# A nanobody against a LytR/AlgR response regulator

The target was a LytR/AlgR family response regulator transcription factor from Alteromonadales, possibly just one domain of it. The site took in its N-terminal segment, an exposed loop with neighbouring helices, and its C-terminal helix and tail.

Target sequence: MREVELKTITLKGDNKNDEINAAPHHILFIKSSDNYCEITIQEGASTSRKLLRVSLSGLLKQLPEKTIILRCHRSYAVNLQNIQHYSGNAGGLQLSLHTIDIKIPVSRSYVKVIKDALSLIPKSC

Starting nanobody (VHH): QVQLVESGGGLVQAGGSLRLSCAASGFLYDAYYFWWYRQAPGKEREWVAAIDLIRGKTWYADSVKGRFTISRDNAKNTVYLQMNSLKPEDTAVYYCNVFEFTKGGTPTTYWGQGTQVTVSA

Numbering runs sequentially along each chain, not by an antibody scheme. All structures and changes in binding described here were predicted, and none was measured. Each trial made swaps in the nanobody and was compared with the baseline, the best design up to then.

## The CDR1 and CDR2 contacts

Trial 1, Tyr32His with Gly105Ser, was far inferior by the score. Tyr32 in CDR1 had rested against the target's His25, Ile68 and Gln81, while Gly105 in CDR3 only grazed its Leu70 and Val113. The variant could not be placed reliably. A smaller, more polar ring may have covered that patch poorly, or the CDR3 loop may have needed glycine's flexibility.

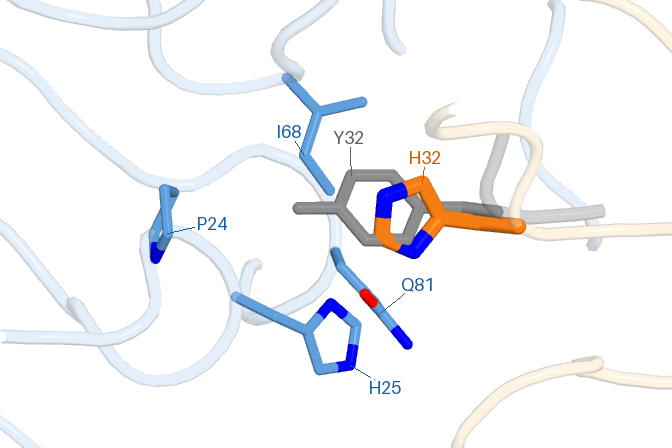
Tyr32His near the target's Pro24, His25, Ile68 and Gln81, with the old side chain gray, the new one orange and target residues blue. Here and below, any dashes link polar atoms that lie close in one sampled model; the discussion ignores those that don't recur across predictions.

Trial 2 combined Leu28Val, Tyr32Phe, Tyr33Leu and Lys57Arg, and the score fell sharply. Again no dependable complex emerged. Leu28 and Lys57 had contributed little contact, so suspicion fell on the tyrosines, particularly Tyr33, whose ring had lain across the target's Gln81, Ile121 and Pro122.

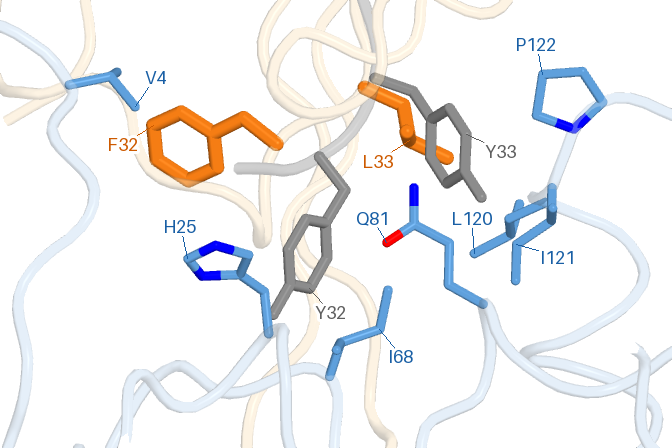
Tyr32Phe and Tyr33Leu laid onto the baseline pose, near the target's His25, Ile68, Gln81, Ile121 and Pro122.

Ile54Phe and Pro107Glu, in trial 3, gave a much inferior design. Ile54 in CDR2 had touched the target's Leu6 and His25, and Pro107 in CDR3 its Leu120. The binding mode became uncertain, perhaps because the ring crowded one contact or the carboxylate suited the other, a leucine, badly.

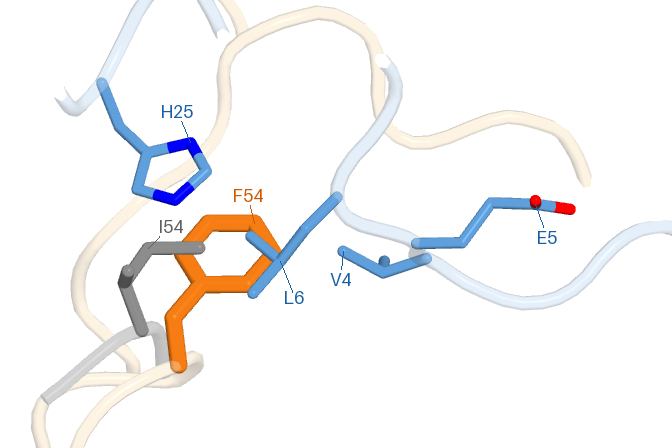
Ile54Phe laid onto the baseline pose, beside the target's Val4, Leu6 and His25.

## The target's central loop and its surroundings

Trial 4 introduced Gly26Arg and Lys103Arg, which proved superior by the score and entered the baseline. Lys103 in CDR3 had donated hydrogen bonds to the target's backbone at Leu60, Lys61 and Leu63. Arginine, well suited to backbone carbonyls, kept those to Leu60 and Leu63, lay against Lys61 and preserved the main-chain bond with Glu65. Arg26 sat near the target's like-charged Lys66, hardly an obvious benefit. The gain may have come indirectly through CDR2, where Ile54 and Arg55 made new hydrogen bonds to the backbone of the target's Val4 and His25, respectively.

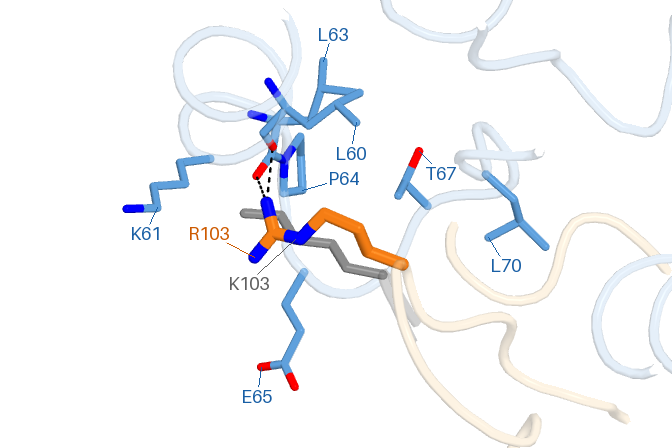
Lys103Arg beside the target's Leu60, Lys61, Leu63 and Glu65.

In trial 5, Tyr33Asp, Ala50Tyr, Gly56Tyr and Phe101Tyr left the design far inferior, without a trustworthy pose. Aspartate removed the ring covering the target's Ile121 and Pro122, and tyrosines added bulk where Ala50 had met Pro122 and Gly56 had skimmed Met1. Phe101 in CDR3 had occupied a hydrophobic patch of the target's Ile68, Leu80, Ala117 and Leu120, where a hydroxyl might lack a partner. Any of these could have been responsible.

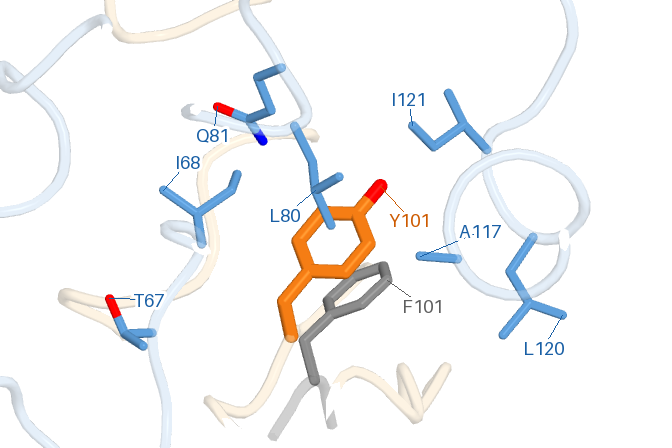
Phe101Tyr among the target's Ile68, Leu80, Ala117 and Leu120.

The score also dropped steeply in trial 6, with Arg55Lys, Gly56Thr, Phe101Met and Arg103Asn. No reliable complex was predicted. Arg55 had hydrogen-bonded to the target's His25 backbone and Gln81, and Arg103 to its central loop. Lysine offered fewer donors and asparagine less reach, so both anchors may have loosened just as the hydrophobic patch lost its ring.

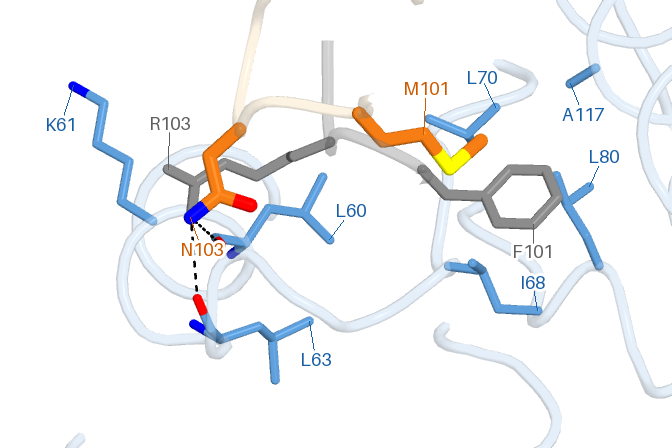
Phe101Met and Arg103Asn near the target's Leu60, Leu63, Ile68, Leu80 and Ala117.

## CDR2 and the target's N-terminus

Trial 7 paired Asp30His with Arg55Asn and was markedly inferior. His30 in CDR1 still touched the target's Lys66, though without aspartate's complementary charge. Asn55, probably too short, held none of arginine's contacts with the target's Glu3, His25 and Gln81, and the neighbouring Ile54 lost its backbone bond to Val4.

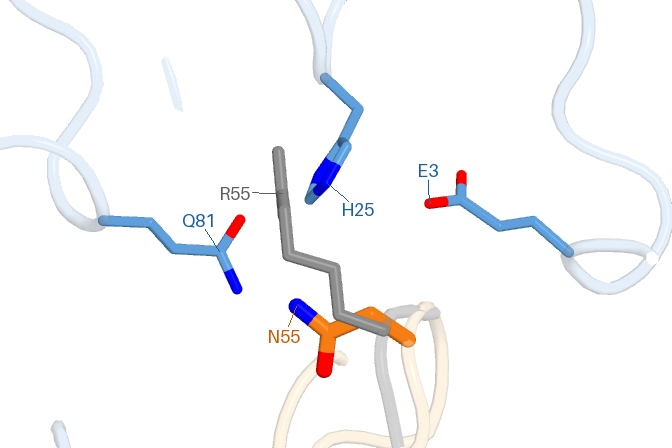
Arg55Asn beside the target's Glu3, His25 and Gln81.

Leu53Arg with Ile54Ser, trial 8, fell far below the baseline by the score. Arg53 found no stable partner. Ser54 still touched the target's His25 but gave up the Leu6 contact and the backbone bond with Val4, suggesting that a small polar residue held this hydrophobic segment poorly. The nanobody's Asp30 also left the target's Lys66.

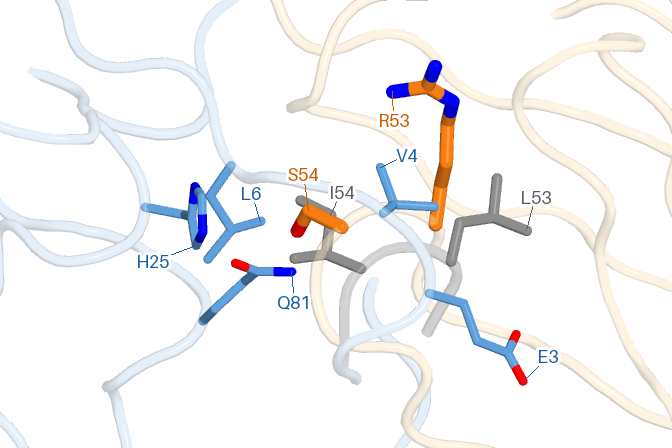
Ile54Ser and Leu53Arg near the target's Val4, Leu6 and His25.

Trial 9 tested Trp35Pro and Gly56Phe, with a much inferior result and no convincing pose. Trp35 in CDR1 had covered the target's Ile121 and Pro122. Proline removed that broad surface and may have disturbed the nanobody's strand, while phenylalanine brought bulk where glycine had only brushed the target's Met1.

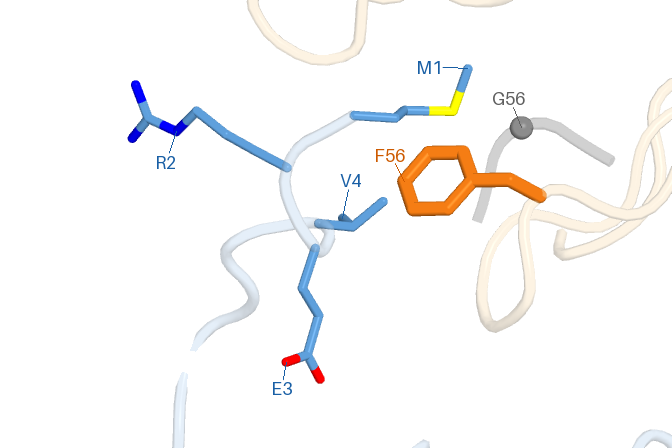
Gly56Phe near the target's Met1, Arg2, Glu3 and Val4.

## CDR3 and the target's C-terminal helix

Phe101Ile and Pro107Ile made trial 10 superior by the score, and both were carried forward. Ile101 kept the backbone bond with the target's Thr67 and the Ala117 contact, but exchanged Ile68, Leu80 and Leu120 for Leu70. Where Pro107 had reached only the target's Leu120, Ile107 also lay along Asp116 and Ala117. That wider coverage of the helix plausibly helped, although neither swap was tested alone.

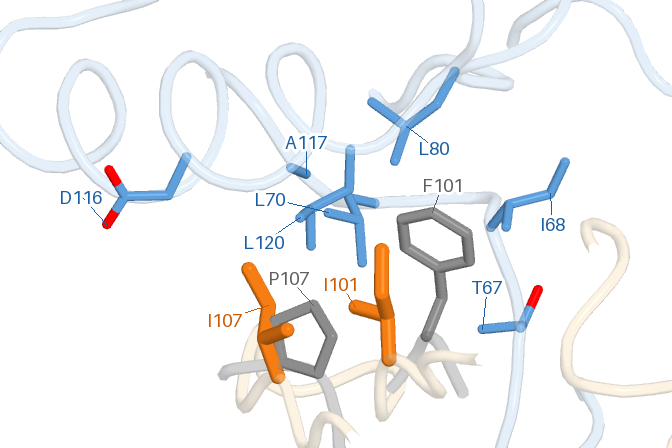
Phe101Ile and Pro107Ile against the target's Leu70, Asp116, Ala117 and Leu120.

Trial 11, Thr108Glu with Thr109Gln, left the score essentially unchanged, and the baseline stood. Neither CDR3 threonine had made a lasting contact. Glu108 formed a salt bridge with the target's Lys66 and Gln109 touched its Leu120, but perhaps these additions only repaid the cost of ordering and desolvating flexible polar side chains.

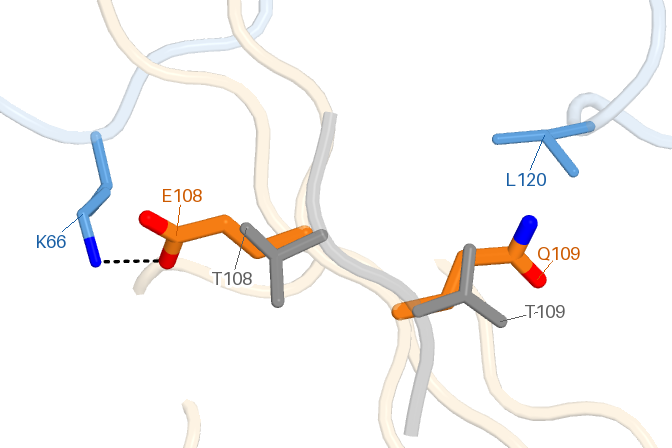
Thr108Glu and Thr109Gln near the target's Lys66 and Leu120.

## Packing across the three CDRs

With Tyr32Trp and Ile51Leu, trial 12 came out level with the baseline and was not kept. Tyr32 had by then packed only on the target's Ile68, whereas tryptophan also reached Leu6, His25 and Gln81. Leu51 in CDR2 newly touched the target's Met1. The nanobody's Tyr29 lost its contact with Leu6, so the larger ring may partly have redistributed existing packing.

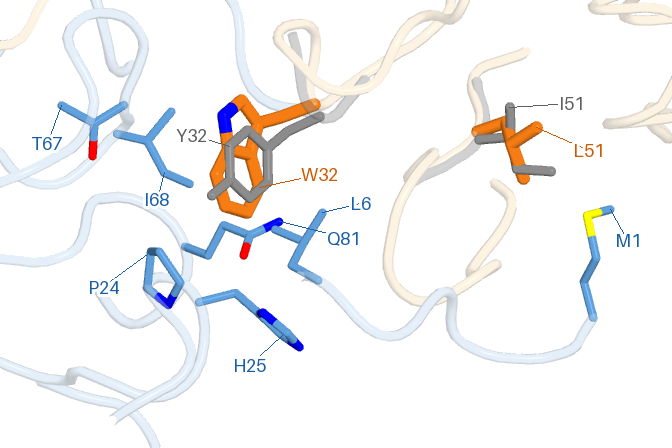
Tyr32Trp and Ile51Leu near the target's Met1, Leu6, His25, Ile68 and Gln81.

Trial 13, Asp30Gly plus Ile101Val, was inferior by a wide margin. Gly30 scarcely reached the target's Lys66, and Val101 traded Ala117 for Leu80 while keeping Leu70 and the Thr67 backbone bond. The nanobody shifted, and its Ile54 lost hold of the target's Val4 and Leu6. Trimming both side chains may have left it poorly seated.

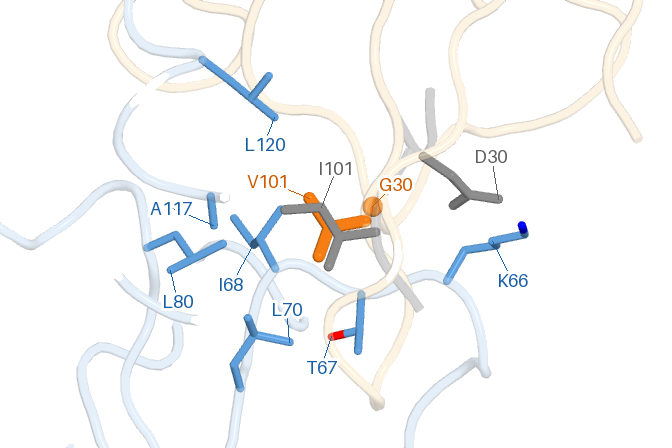
Ile101Val and Asp30Gly near the target's Lys66, Thr67, Leu70, Leu80 and Ala117.

Trial 14 brought Ala31Met, Phe34Leu, Ile101Phe and Thr106Lys, and this superior combination became the baseline. Positions 31, 34 and 106 made no consistent target contact before or after. The restored Phe101 left the target's Leu70 and regained Ile68 and Leu120, now alongside Ile107, which lost only Asp116. In CDR1, Asp30 formed a salt bridge with the target's Lys66, Tyr32 bonded to its Ile68 backbone, and Phe27 touched its Val4. The ring may have filled the patch better, but the other swaps could have helped by reshaping the loops.

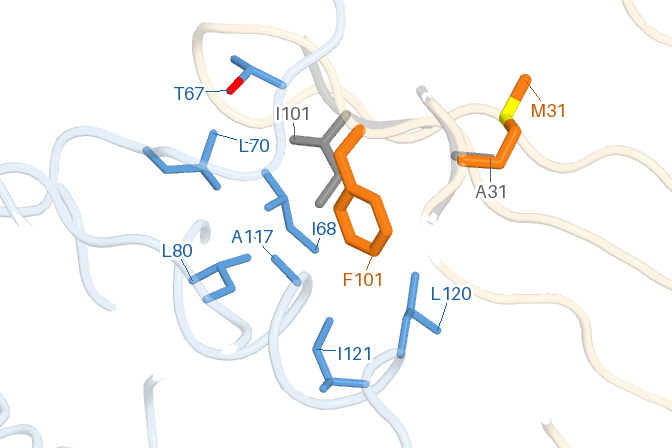
Ile101Phe and Ala31Met, shown with the target's Thr67, Ile68, Ala117 and Leu120.

Phe99Met and Ile107Phe sent the score far down in trial 15. Both new CDR3 residues still touched the target's Leu120, but position 107 lost Ala117, and the nanobody's Asp30 lost its salt bridge to Lys66. A rigid ring may have fitted the helix less closely than isoleucine, or methionine may have supported the loop less well.

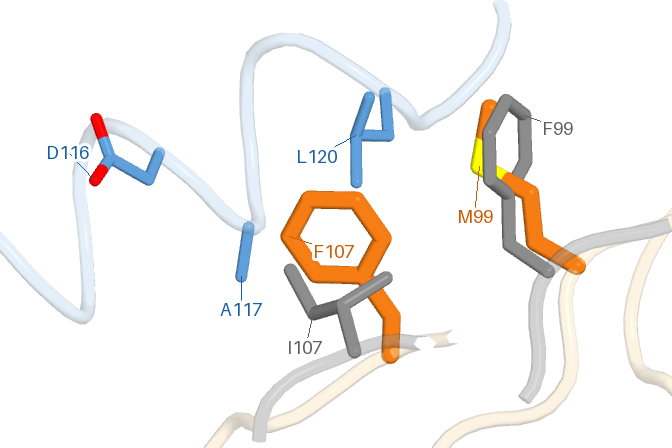
Ile107Phe and Phe99Met beside the target's Asp116, Ala117 and Leu120.

Trial 16, Ile54Val with Gly56Asn, was inferior by the score. Val54 kept the target's Leu6 and the Val4 backbone bond, but traded packing on Val4 for His25. Asn56 bonded to the target's Arg2 backbone, yet the nanobody's Ile51 and Arg72 lost Met1, and its Phe27 lost Val4. The new bond apparently did not compensate for the looser packing.

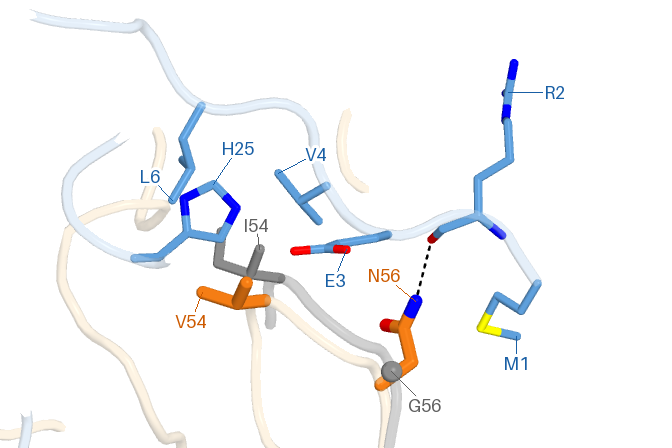
Ile54Val and Gly56Asn along the target's Met1, Arg2, Val4 and Leu6.

## What this target wants from a binder

The best design came from trial 14 and carried Gly26Arg, Ala31Met, Phe34Leu, Lys103Arg, Thr106Lys and Pro107Ile. It was far superior to the start by the score, with a confidently predicted interface.

Final nanobody: QVQLVESGGGLVQAGGSLRLSCAASRFLYDMYYLWWYRQAPGKEREWVAAIDLIRGKTWYADSVKGRFTISRDNAKNTVYLQMNSLKPEDTAVYYCNVFEFTRGGKITTYWGQGTQVTVSA

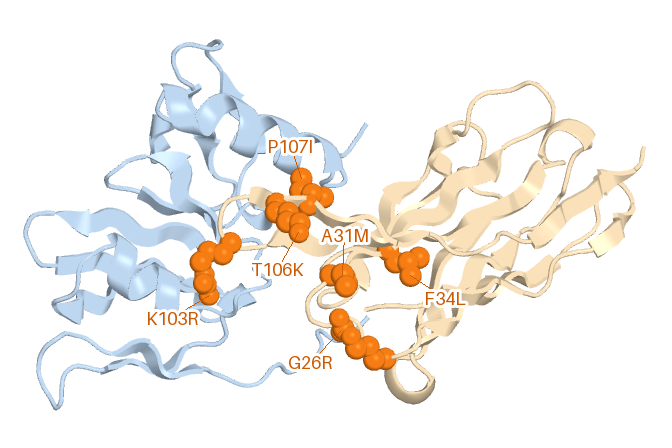
The final complex, with the target pale blue, the nanobody pale orange and side chains that differ from the start as orange spheres.

The predictions favored hydrophobic cover for the target's Ile68, Ala117 and Leu120, supplied by Phe99, Phe101 and Ile107, with isoleucine also workable at 101. Broad rings at Tyr33 and Trp35 covered the target's Ile121 and Pro122, position 32 accepted tyrosine or tryptophan, and Ile54 fitted against the target's Val4 and Leu6.

Around this core they favored long hydrogen-bond donors, Arg55 for the target's His25 backbone and Gln81, and Arg103 for its Leu60 and Leu63 backbone. The nanobody's acidic Asp30 and Glu100 paired with the target's Lys66, though another acid at 108 brought no clear gain.

The predictions argued against shortening those arginines, putting small or charged residues on the hydrophobic contacts, or replacing Asp30, Ile54 or Gly56. Because swaps always came in groups, these preferences are inferences, not isolated effects.